Researcher: Which surface does this nanobody cover on its target, an HPr family phosphocarrier protein from Alphaproteobacteria?

Target: MAAVTIQTGALGIKKKVLVTNARGLHARAAAKVVKLSEQFQCDITVRHGDQSASGKSMLDLLMLAATPGSEIEIEAHGADAVNAVDALAALVTRKFDEE

Starting nanobody: QVQLQESGGGLVQAGGSLRLSCAASGGTSPPITMGWFRQAPGKEREFVAASSLSSGSTYYADSVRGRFTISRDNAKNTVYLEMNSLKPEDTAVYYCAANYLSGAGVSDEDLYVFWGQGTQVTVSS

Structure prediction before any mutation:
């Protein structure tokens, strides 16, 4: 399923990605997500199960409890949403550069 | 996802030249900034050079300024690194890297989300 098959609102986009690094979305991984997310001018939401988090909030991301093997969904709304989602999905796929 | 394919590495004598190429393909959008990092054995990966599509600007690490030239062929989504006056200390694996940002933090490897597999450059004395 292509990550761009569902668009919410005029500028929304979302993509599902698998967390495969050994520590999952832990403190250092979450910090990298925040650092990258802050470079984009869009609203970024990361979802795991019933939980959602701002991609720009370290505490929110840690509370997702996205352990190894978790599927998360990255959603963004704004002018650079496509680039933000693709960049963040690539970061996750690269295991947050931890391995 | 965007995929990056490097080529052009090899063995060269000190004082010689090499040209590296990196082609970007795939993904929903072409990268905005493309560039090069390198990693010598036992050392941290370091920024070499980058070209930003949006500004047309080029950026160089101090250690390569004046010897290396980065250029970009936007029609091919390809960047080139012309390396001249090579020194043994330029020996490293050279990685092509790309992001969707237009220049802020261009030397910060954490902001690059697409990476090639690397190409070895060896400069013999």

Modeller: A mostly helical face, with Lys35, Leu36, Gln39 and the adjoining Phe40 on one side and the stretch from Val82 to Arg94 on the other. The nanobody, numbered sequentially along its chain, covers it mainly with CDR3, while CDR1 reaches target Val82, Asn83 and Asp86. All structures and outcomes here are computed, and none is measured in an experiment.

Researcher: What does Ser54Arg do in the binder's CDR2?

Modeller: It is predicted to be severely damaging. Ser54 has no stable contact with the target, yet with a long, charged arginine there the nanobody has no reliable placement. The contacts do not explain why.

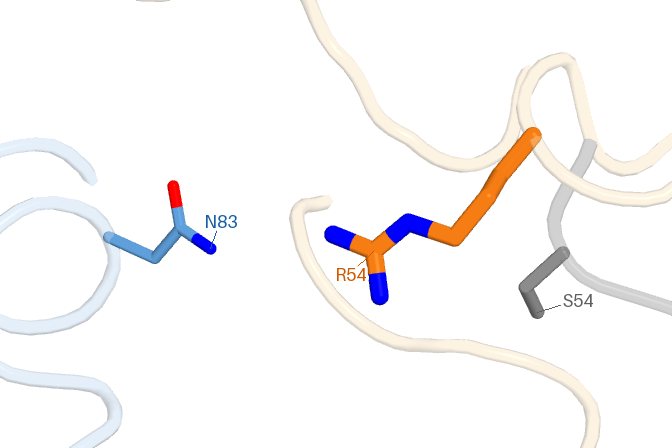
Ser54Arg near target Asn83, with the old side chain gray, the new one orange and target residues blue. Throughout, dashed lines are the polar contacts of just the one model drawn; a bond that most other predictions lack is treated as absent in the text.

Researcher: How about Leu111Met+Phe114Arg in CDR3?

Modeller: The predicted effect is strongly negative. In the parent sequence, the best design so far, Leu111 lies against target Lys35, Leu36 and Gln39, and Phe114 rests on target Ala90. The variant has no dependable binding mode. Methionine is more flexible than leucine, and arginine brings charge to a nonpolar contact, so either could be responsible.

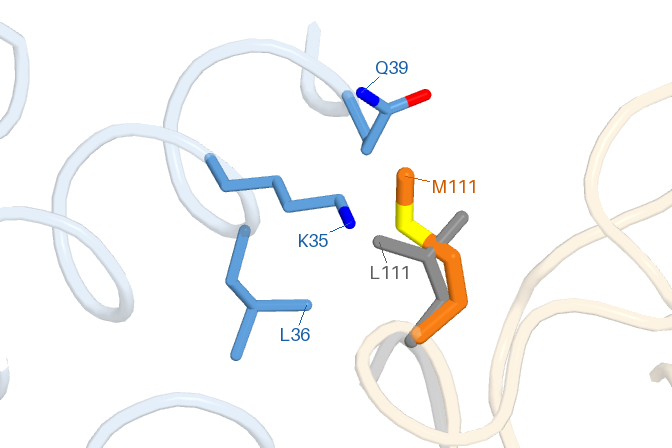
Leu111Met, overlaid on the parent's pose, with target Lys35, Leu36 and Gln39.

Researcher: And Ser29Phe+Leu111Tyr?

Modeller: That pair is predicted to be very damaging, leaving the docking uncertain. Ser29 in CDR1 hydrogen-bonds to target Asn83, which a phenylalanine side chain cannot do. Tyrosine may also be too bulky for leucine's place beside target Leu36.

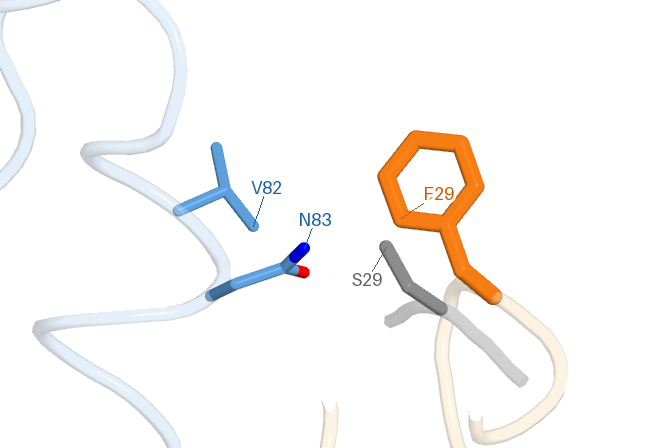
Ser29Phe, overlaid on the parent's pose, with target Val82 and Asn83.

Researcher: What happens with Tyr100Asn+Leu111Met?

Modeller: The predicted effect is negative and large. Tyr100 in CDR3 sits against target Phe40 and Asn83, and asparagine offers far less surface to cover them. No convincing complex emerges, but with Leu111 also replaced, the blame cannot be assigned.

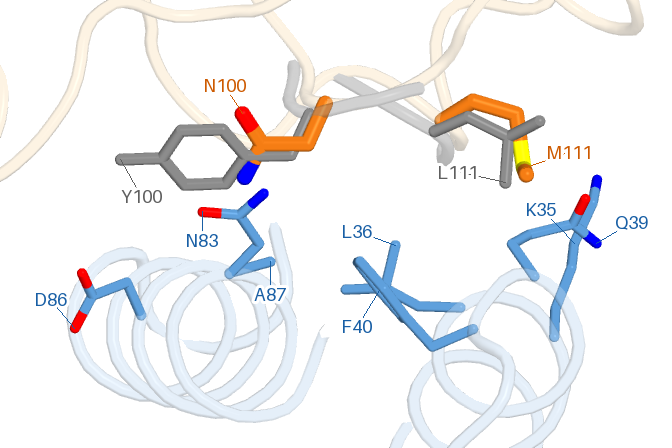
Tyr100Asn+Leu111Met, overlaid on the parent's pose, with target Lys35, Leu36, Gln39, Phe40 and Asn83.

Researcher: What about Tyr100Arg+Leu111Pro at the same positions?

Modeller: This is predicted to be highly damaging, with no settled orientation on the target. Arginine puts a flexible, charged chain where a ring meets target Phe40. Proline restricts the backbone and lacks leucine's reach toward target Leu36. Both are plausible causes.

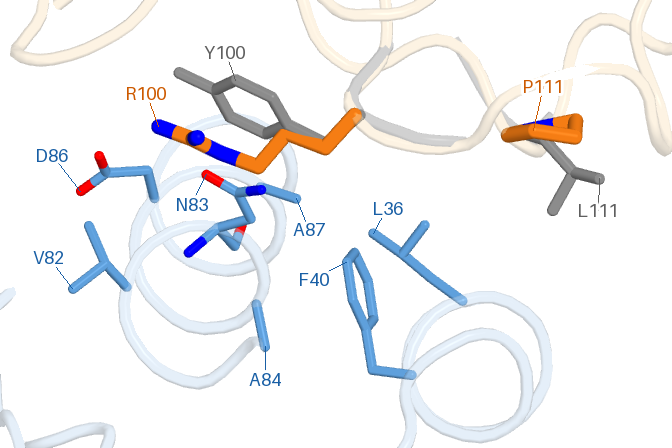
Tyr100Arg+Leu111Pro, overlaid on the parent's pose, with target Leu36, Phe40 and Asn83.

Researcher: How does Leu111Ile fare alone?

Modeller: Its predicted effect is sharply negative. Leucine's packing against target Lys35, Leu36 and Gln39 gives way to an uncertain pose. Isoleucine is equally large and similarly hydrophobic but branches nearer the backbone, which suggests that this site depends on shape.

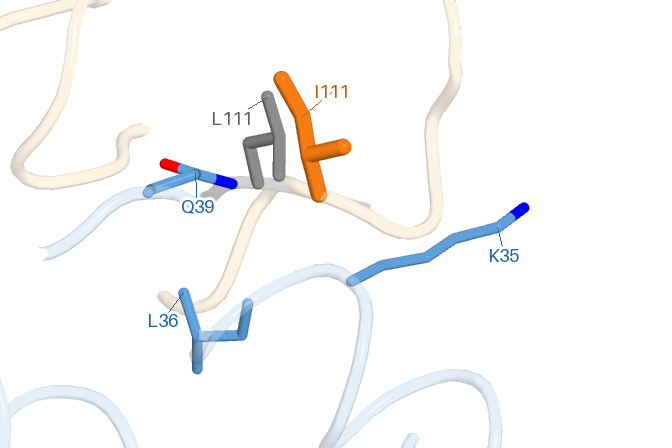
Leu111Ile with target Lys35, Leu36 and Gln39.

Researcher: What comes of Gly103Lys+Val106Thr in CDR3?

Modeller: The pair is predicted to be advantageous. Neither position touches the target consistently, before or after, so the contacts offer no explanation. Replacing glycine might restrain the loop, and both swaps make it more polar, but neither can be credited separately. This variant becomes the parent sequence.

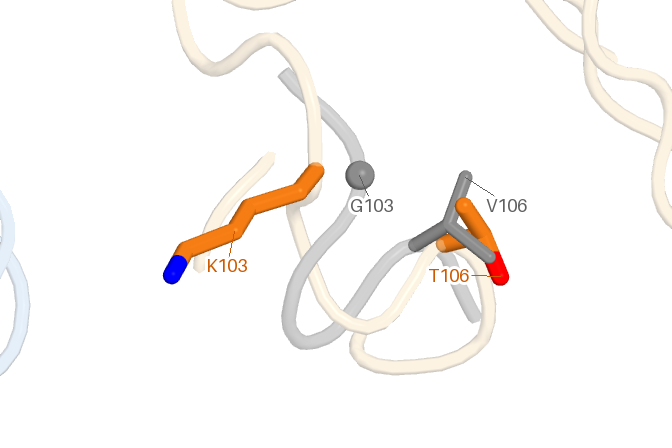
Gly103Lys+Val106Thr, with no target residue near enough to be drawn.

Researcher: And Thr28His in CDR1?

Modeller: The predicted effect is positive. In the current parent sequence, Thr28 packs against target Val82 but lacks its initial hydrogen bond to target Asp86. Histidine keeps the packing and makes that bond, probably because its ring can lie on a nonpolar group while presenting a donor to the carboxylate. His28 is carried forward.

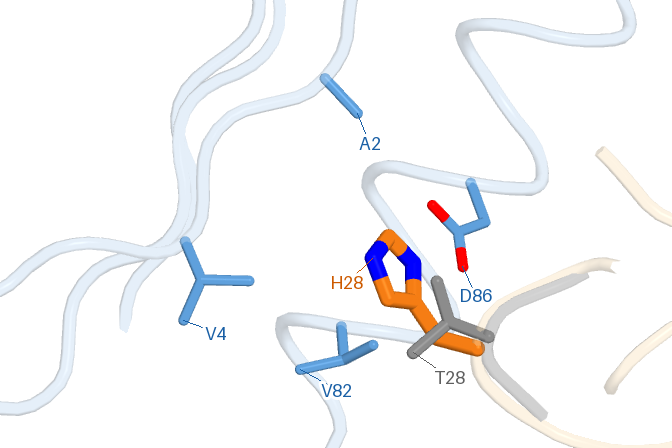
Thr28His with target Ala2, Val4, Val82 and Asp86.

Researcher: What does Tyr100Val+Tyr112Gly do?

Modeller: It is predicted to be badly damaging, and the nanobody cannot be placed with confidence. Tyr100 here touches target Phe40, Asn83 and Asp86, a span that valine is probably too short to cover. Binder Tyr112 has no lasting target contact, though glycine there could loosen CDR3.

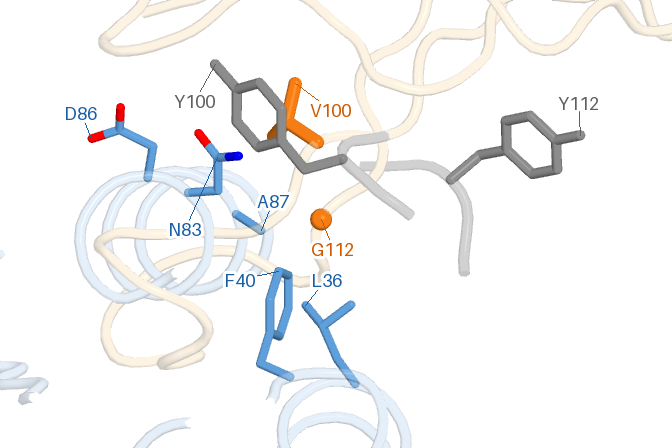
Tyr100Val+Tyr112Gly, overlaid on the parent's pose, with target Phe40, Asn83 and Asp86.

Researcher: How does Ser52Asp in CDR2 compare?

Modeller: This swap is predicted to be advantageous. Neither serine nor aspartate makes a steady target contact, so the interface does not account for the gain. The added negative charge may act indirectly, through the nanobody's own loops. Asp52 joins the parent sequence.

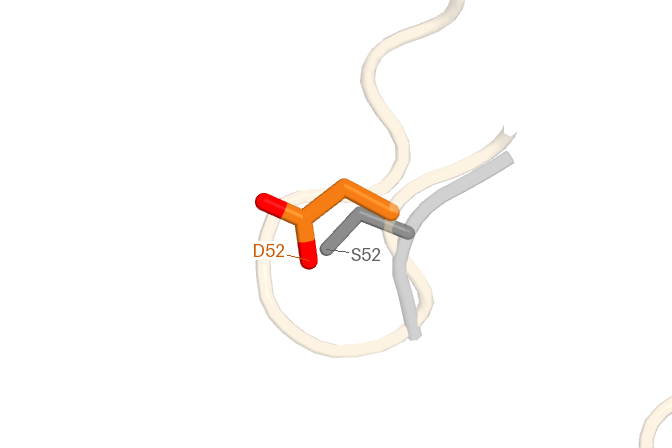
Ser52Asp, with no target residue close enough to appear.

Researcher: What about Gly27Ala+Tyr100Phe?

Modeller: Together their predicted effect is strongly negative, with no trustworthy pose. Phenylalanine keeps the ring that meets target Phe40 and Asn83, dropping only the hydroxyl. That group may matter, or CDR1 may need the flexibility of Gly27, which itself has no regular target contact.

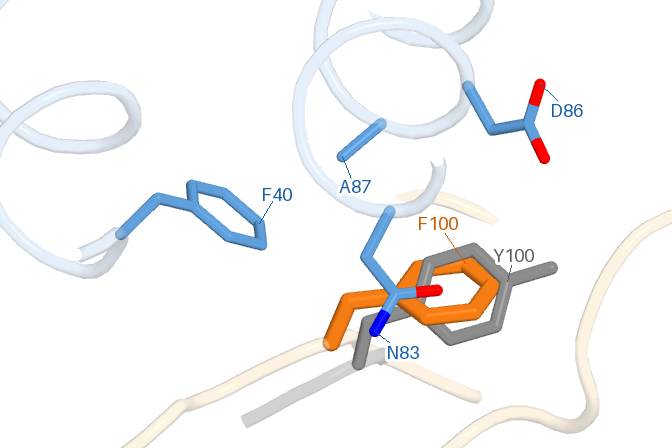
Tyr100Phe with target Phe40, Asn83, Asp86 and Ala87.

Researcher: And Val113Trp in CDR3?

Modeller: It is predicted to be severely damaging. Val113 nestles among target Leu36, Ala87 and Ala90, whereas the tryptophan variant finds no clear seat. This nonpolar patch likely has room for a compact side chain but not a double ring.

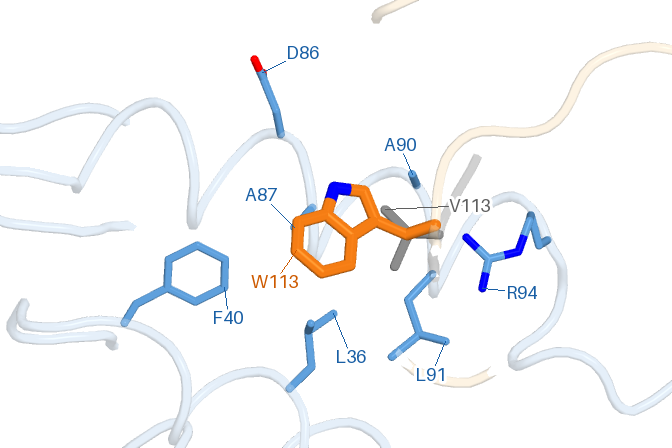
Val113Trp with target Leu36, Ala87 and Ala90.

Researcher: What is the outcome for Ile32Phe+Tyr100Ser?

Modeller: A large negative effect is predicted, and the binding mode becomes unclear. Ile32 in CDR1 only grazes target Asn83, and phenylalanine adds bulk there. Serine removes the ring lying against target Phe40 and Asn83. This variant cannot separate the two effects.

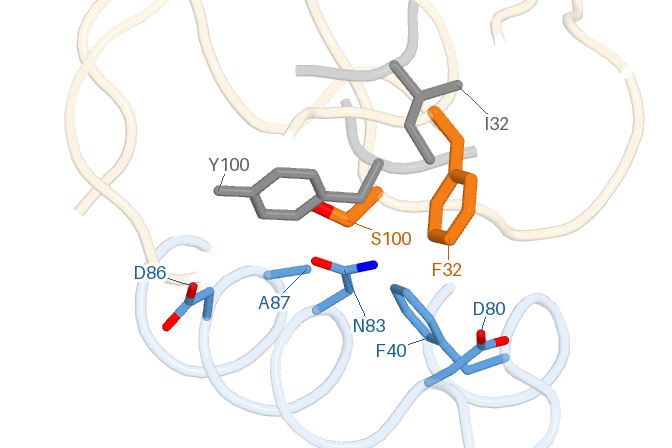
Ile32Phe+Tyr100Ser with target Phe40, Asp80 and Asn83.

Researcher: How does Leu111Tyr behave by itself?

Modeller: Alone it is predicted to be very damaging. No reliable arrangement replaces leucine's fit against target Lys35, Leu36 and Gln39. Together with the isoleucine result, this suggests a space suited to leucine's outline, which a long, rigid ring cannot match.

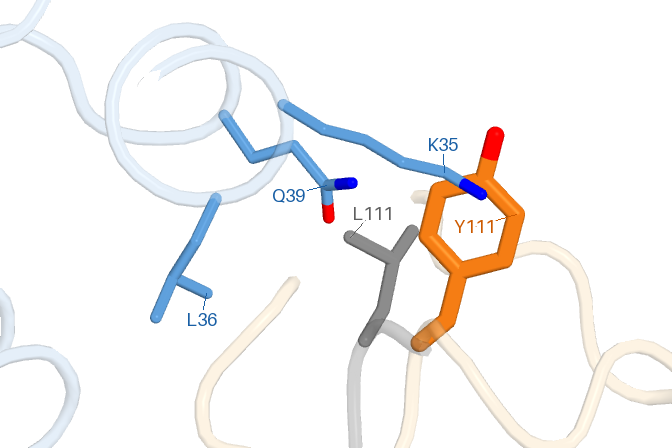
Leu111Tyr with target Lys35, Leu36 and Gln39.

Researcher: What of Tyr100Thr+Phe114Leu?

Modeller: The predicted effect is heavily negative, with the nanobody's position left in doubt. Two binder rings go at once, one from target Phe40 and Asn83 and the other from target Ala90. The smaller replacements probably cover too little surface, though their shares are unknown.

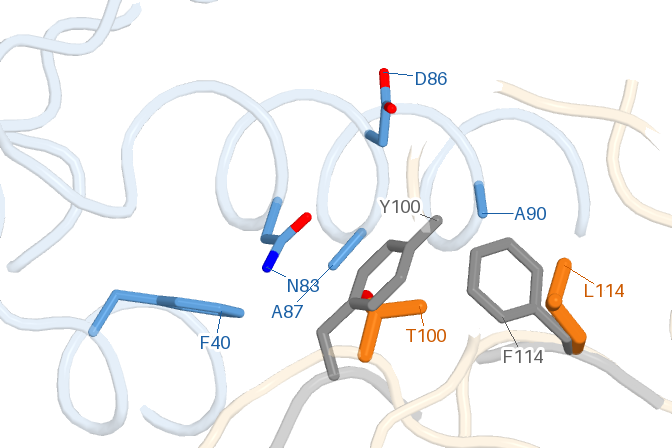
Tyr100Thr+Phe114Leu, overlaid on the parent's pose, with target Phe40, Asn83 and Ala90.

Researcher: And Tyr100Ser without a second swap?

Modeller: That is predicted to be highly damaging. Tyrosine packs against target Phe40 and Asn83, while serine yields no well-defined complex. A hydroxyl on a short side chain is apparently no substitute, and this swap could suffice to explain the result for Ile32Phe+Tyr100Ser.

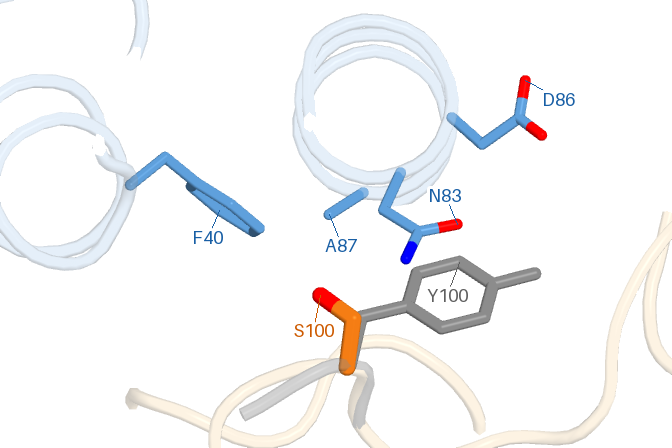
Tyr100Ser, overlaid on the parent's pose, with target Phe40, Asn83, Asp86 and Ala87.

Researcher: What does Ser29Phe+Ala104Glu give?

Modeller: A strongly negative predicted effect, without a credible docking. Phenylalanine removes the hydroxyl of Ser29, the residue hydrogen-bonded to target Asn83. Ala104 in CDR3 just brushes target Gln39, and glutamate adds length and charge there. Both Ser29Phe variants fare poorly, but each carries another swap.

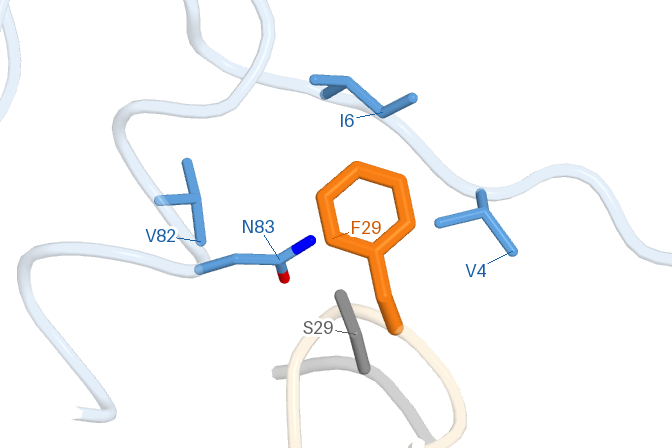
Ser29Phe with target Val4, Ile6, Val82 and Asn83.

Researcher: How about Leu101Ser in CDR3?

Modeller: It is predicted to be seriously damaging. Leucine packs against target Gln39 and Phe40. Serine still touches Gln39 and gains a hydrogen bond to it, but loses Phe40. The new polar contact seemingly cannot repay the lost hydrophobic cover on that ring.

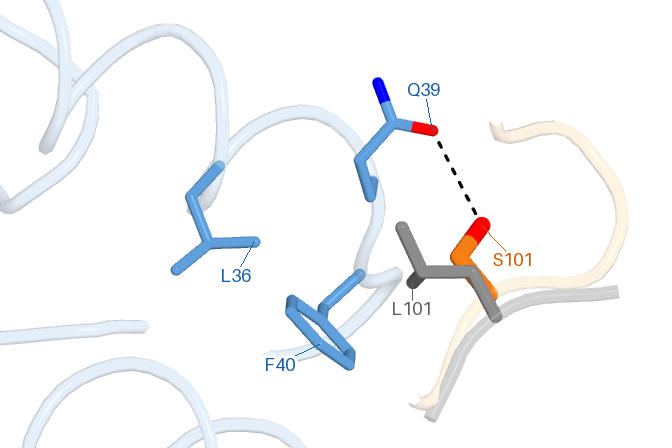
Leu101Ser with target Leu36, Gln39 and Phe40.

Researcher: And Phe114Leu on its own?

Modeller: Its predicted effect is negative by a wide margin. Phenylalanine rests on target Ala90, whereas leucine only skims Ala90 and Arg94. Elsewhere, binder His28 loses its packing on target Val82 and Asp86, and binder Ser29 switches its hydrogen bond from target Asn83 to Asp86. Binder Gln1 and Tyr100 gain contacts with target Thr93 and Asp86, respectively. The ring may therefore help hold the whole nanobody in register.

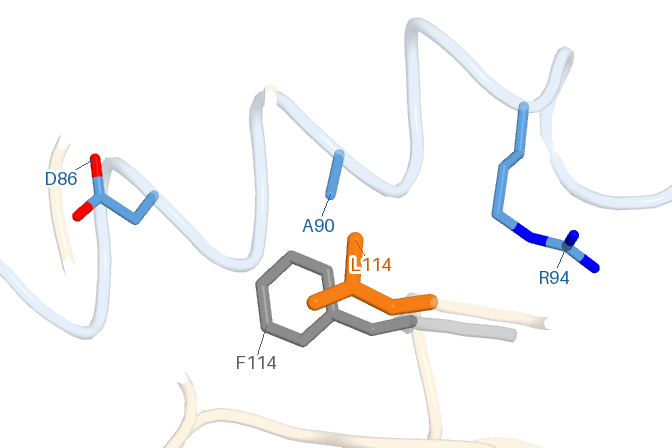
Phe114Leu with target Asp86, Ala90 and Arg94.

Researcher: Which design comes out best overall?

Modeller: The one carrying Thr28His+Ser52Asp+Gly103Lys+Val106Thr. It is predicted to be far better than the starting nanobody, although confidence in its interface is only moderate.

Final nanobody: QVQLQESGGGLVQAGGSLRLSCAASGGHSPPITMGWFRQAPGKEREFVAASDLSSGSTYYADSVRGRFTISRDNAKNTVYLEMNSLKPEDTAVYYCAANYLSKAGTSDEDLYVFWGQGTQVTVSS

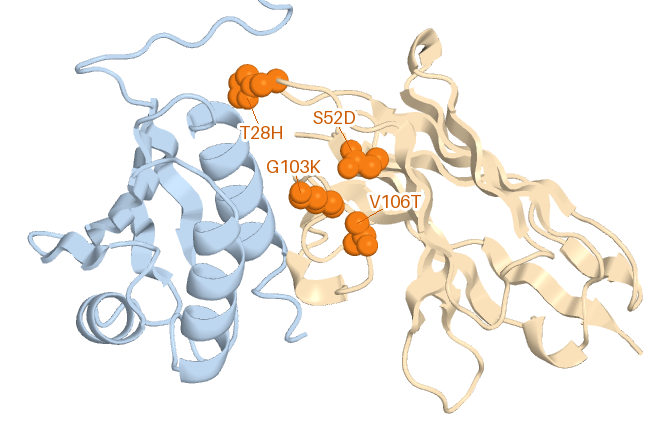
The whole final complex, with the target pale blue, the binder pale orange and side chains that differ from the start as orange spheres.

Researcher: So what does this target want from a binder?

Modeller: The predictions favor closely fitted hydrophobic and aromatic side chains in CDR3. That means Tyr100 and Leu101 on target Phe40, Leu111 against target Lys35, Leu36 and Gln39, compact Val113 among target Leu36, Ala87 and Ala90, and the ring of Phe114 on target Ala90.

Around that core, they favor polar partners. Binder His28 hydrogen-bonds to target Asp86 while packing on target Val4 and Val82, and binder Ser29 hydrogen-bonds to target Asn83. Binder Asp108 and Asp110 form salt bridges with target Lys35, and framework Trp115 lies against target Arg94, though no variant tests those three. Framework Arg45 also sits near target Arg94, a possible source of repulsion.

The predictions argue against shrinking binder positions 100, 101 or 114, reshaping 111, crowding 113 with a large ring or placing arginine at 54. They favor leaving the core intact and making changes at its rim or outside it, as with His28, Asp52 and the Lys103 and Thr106 pair.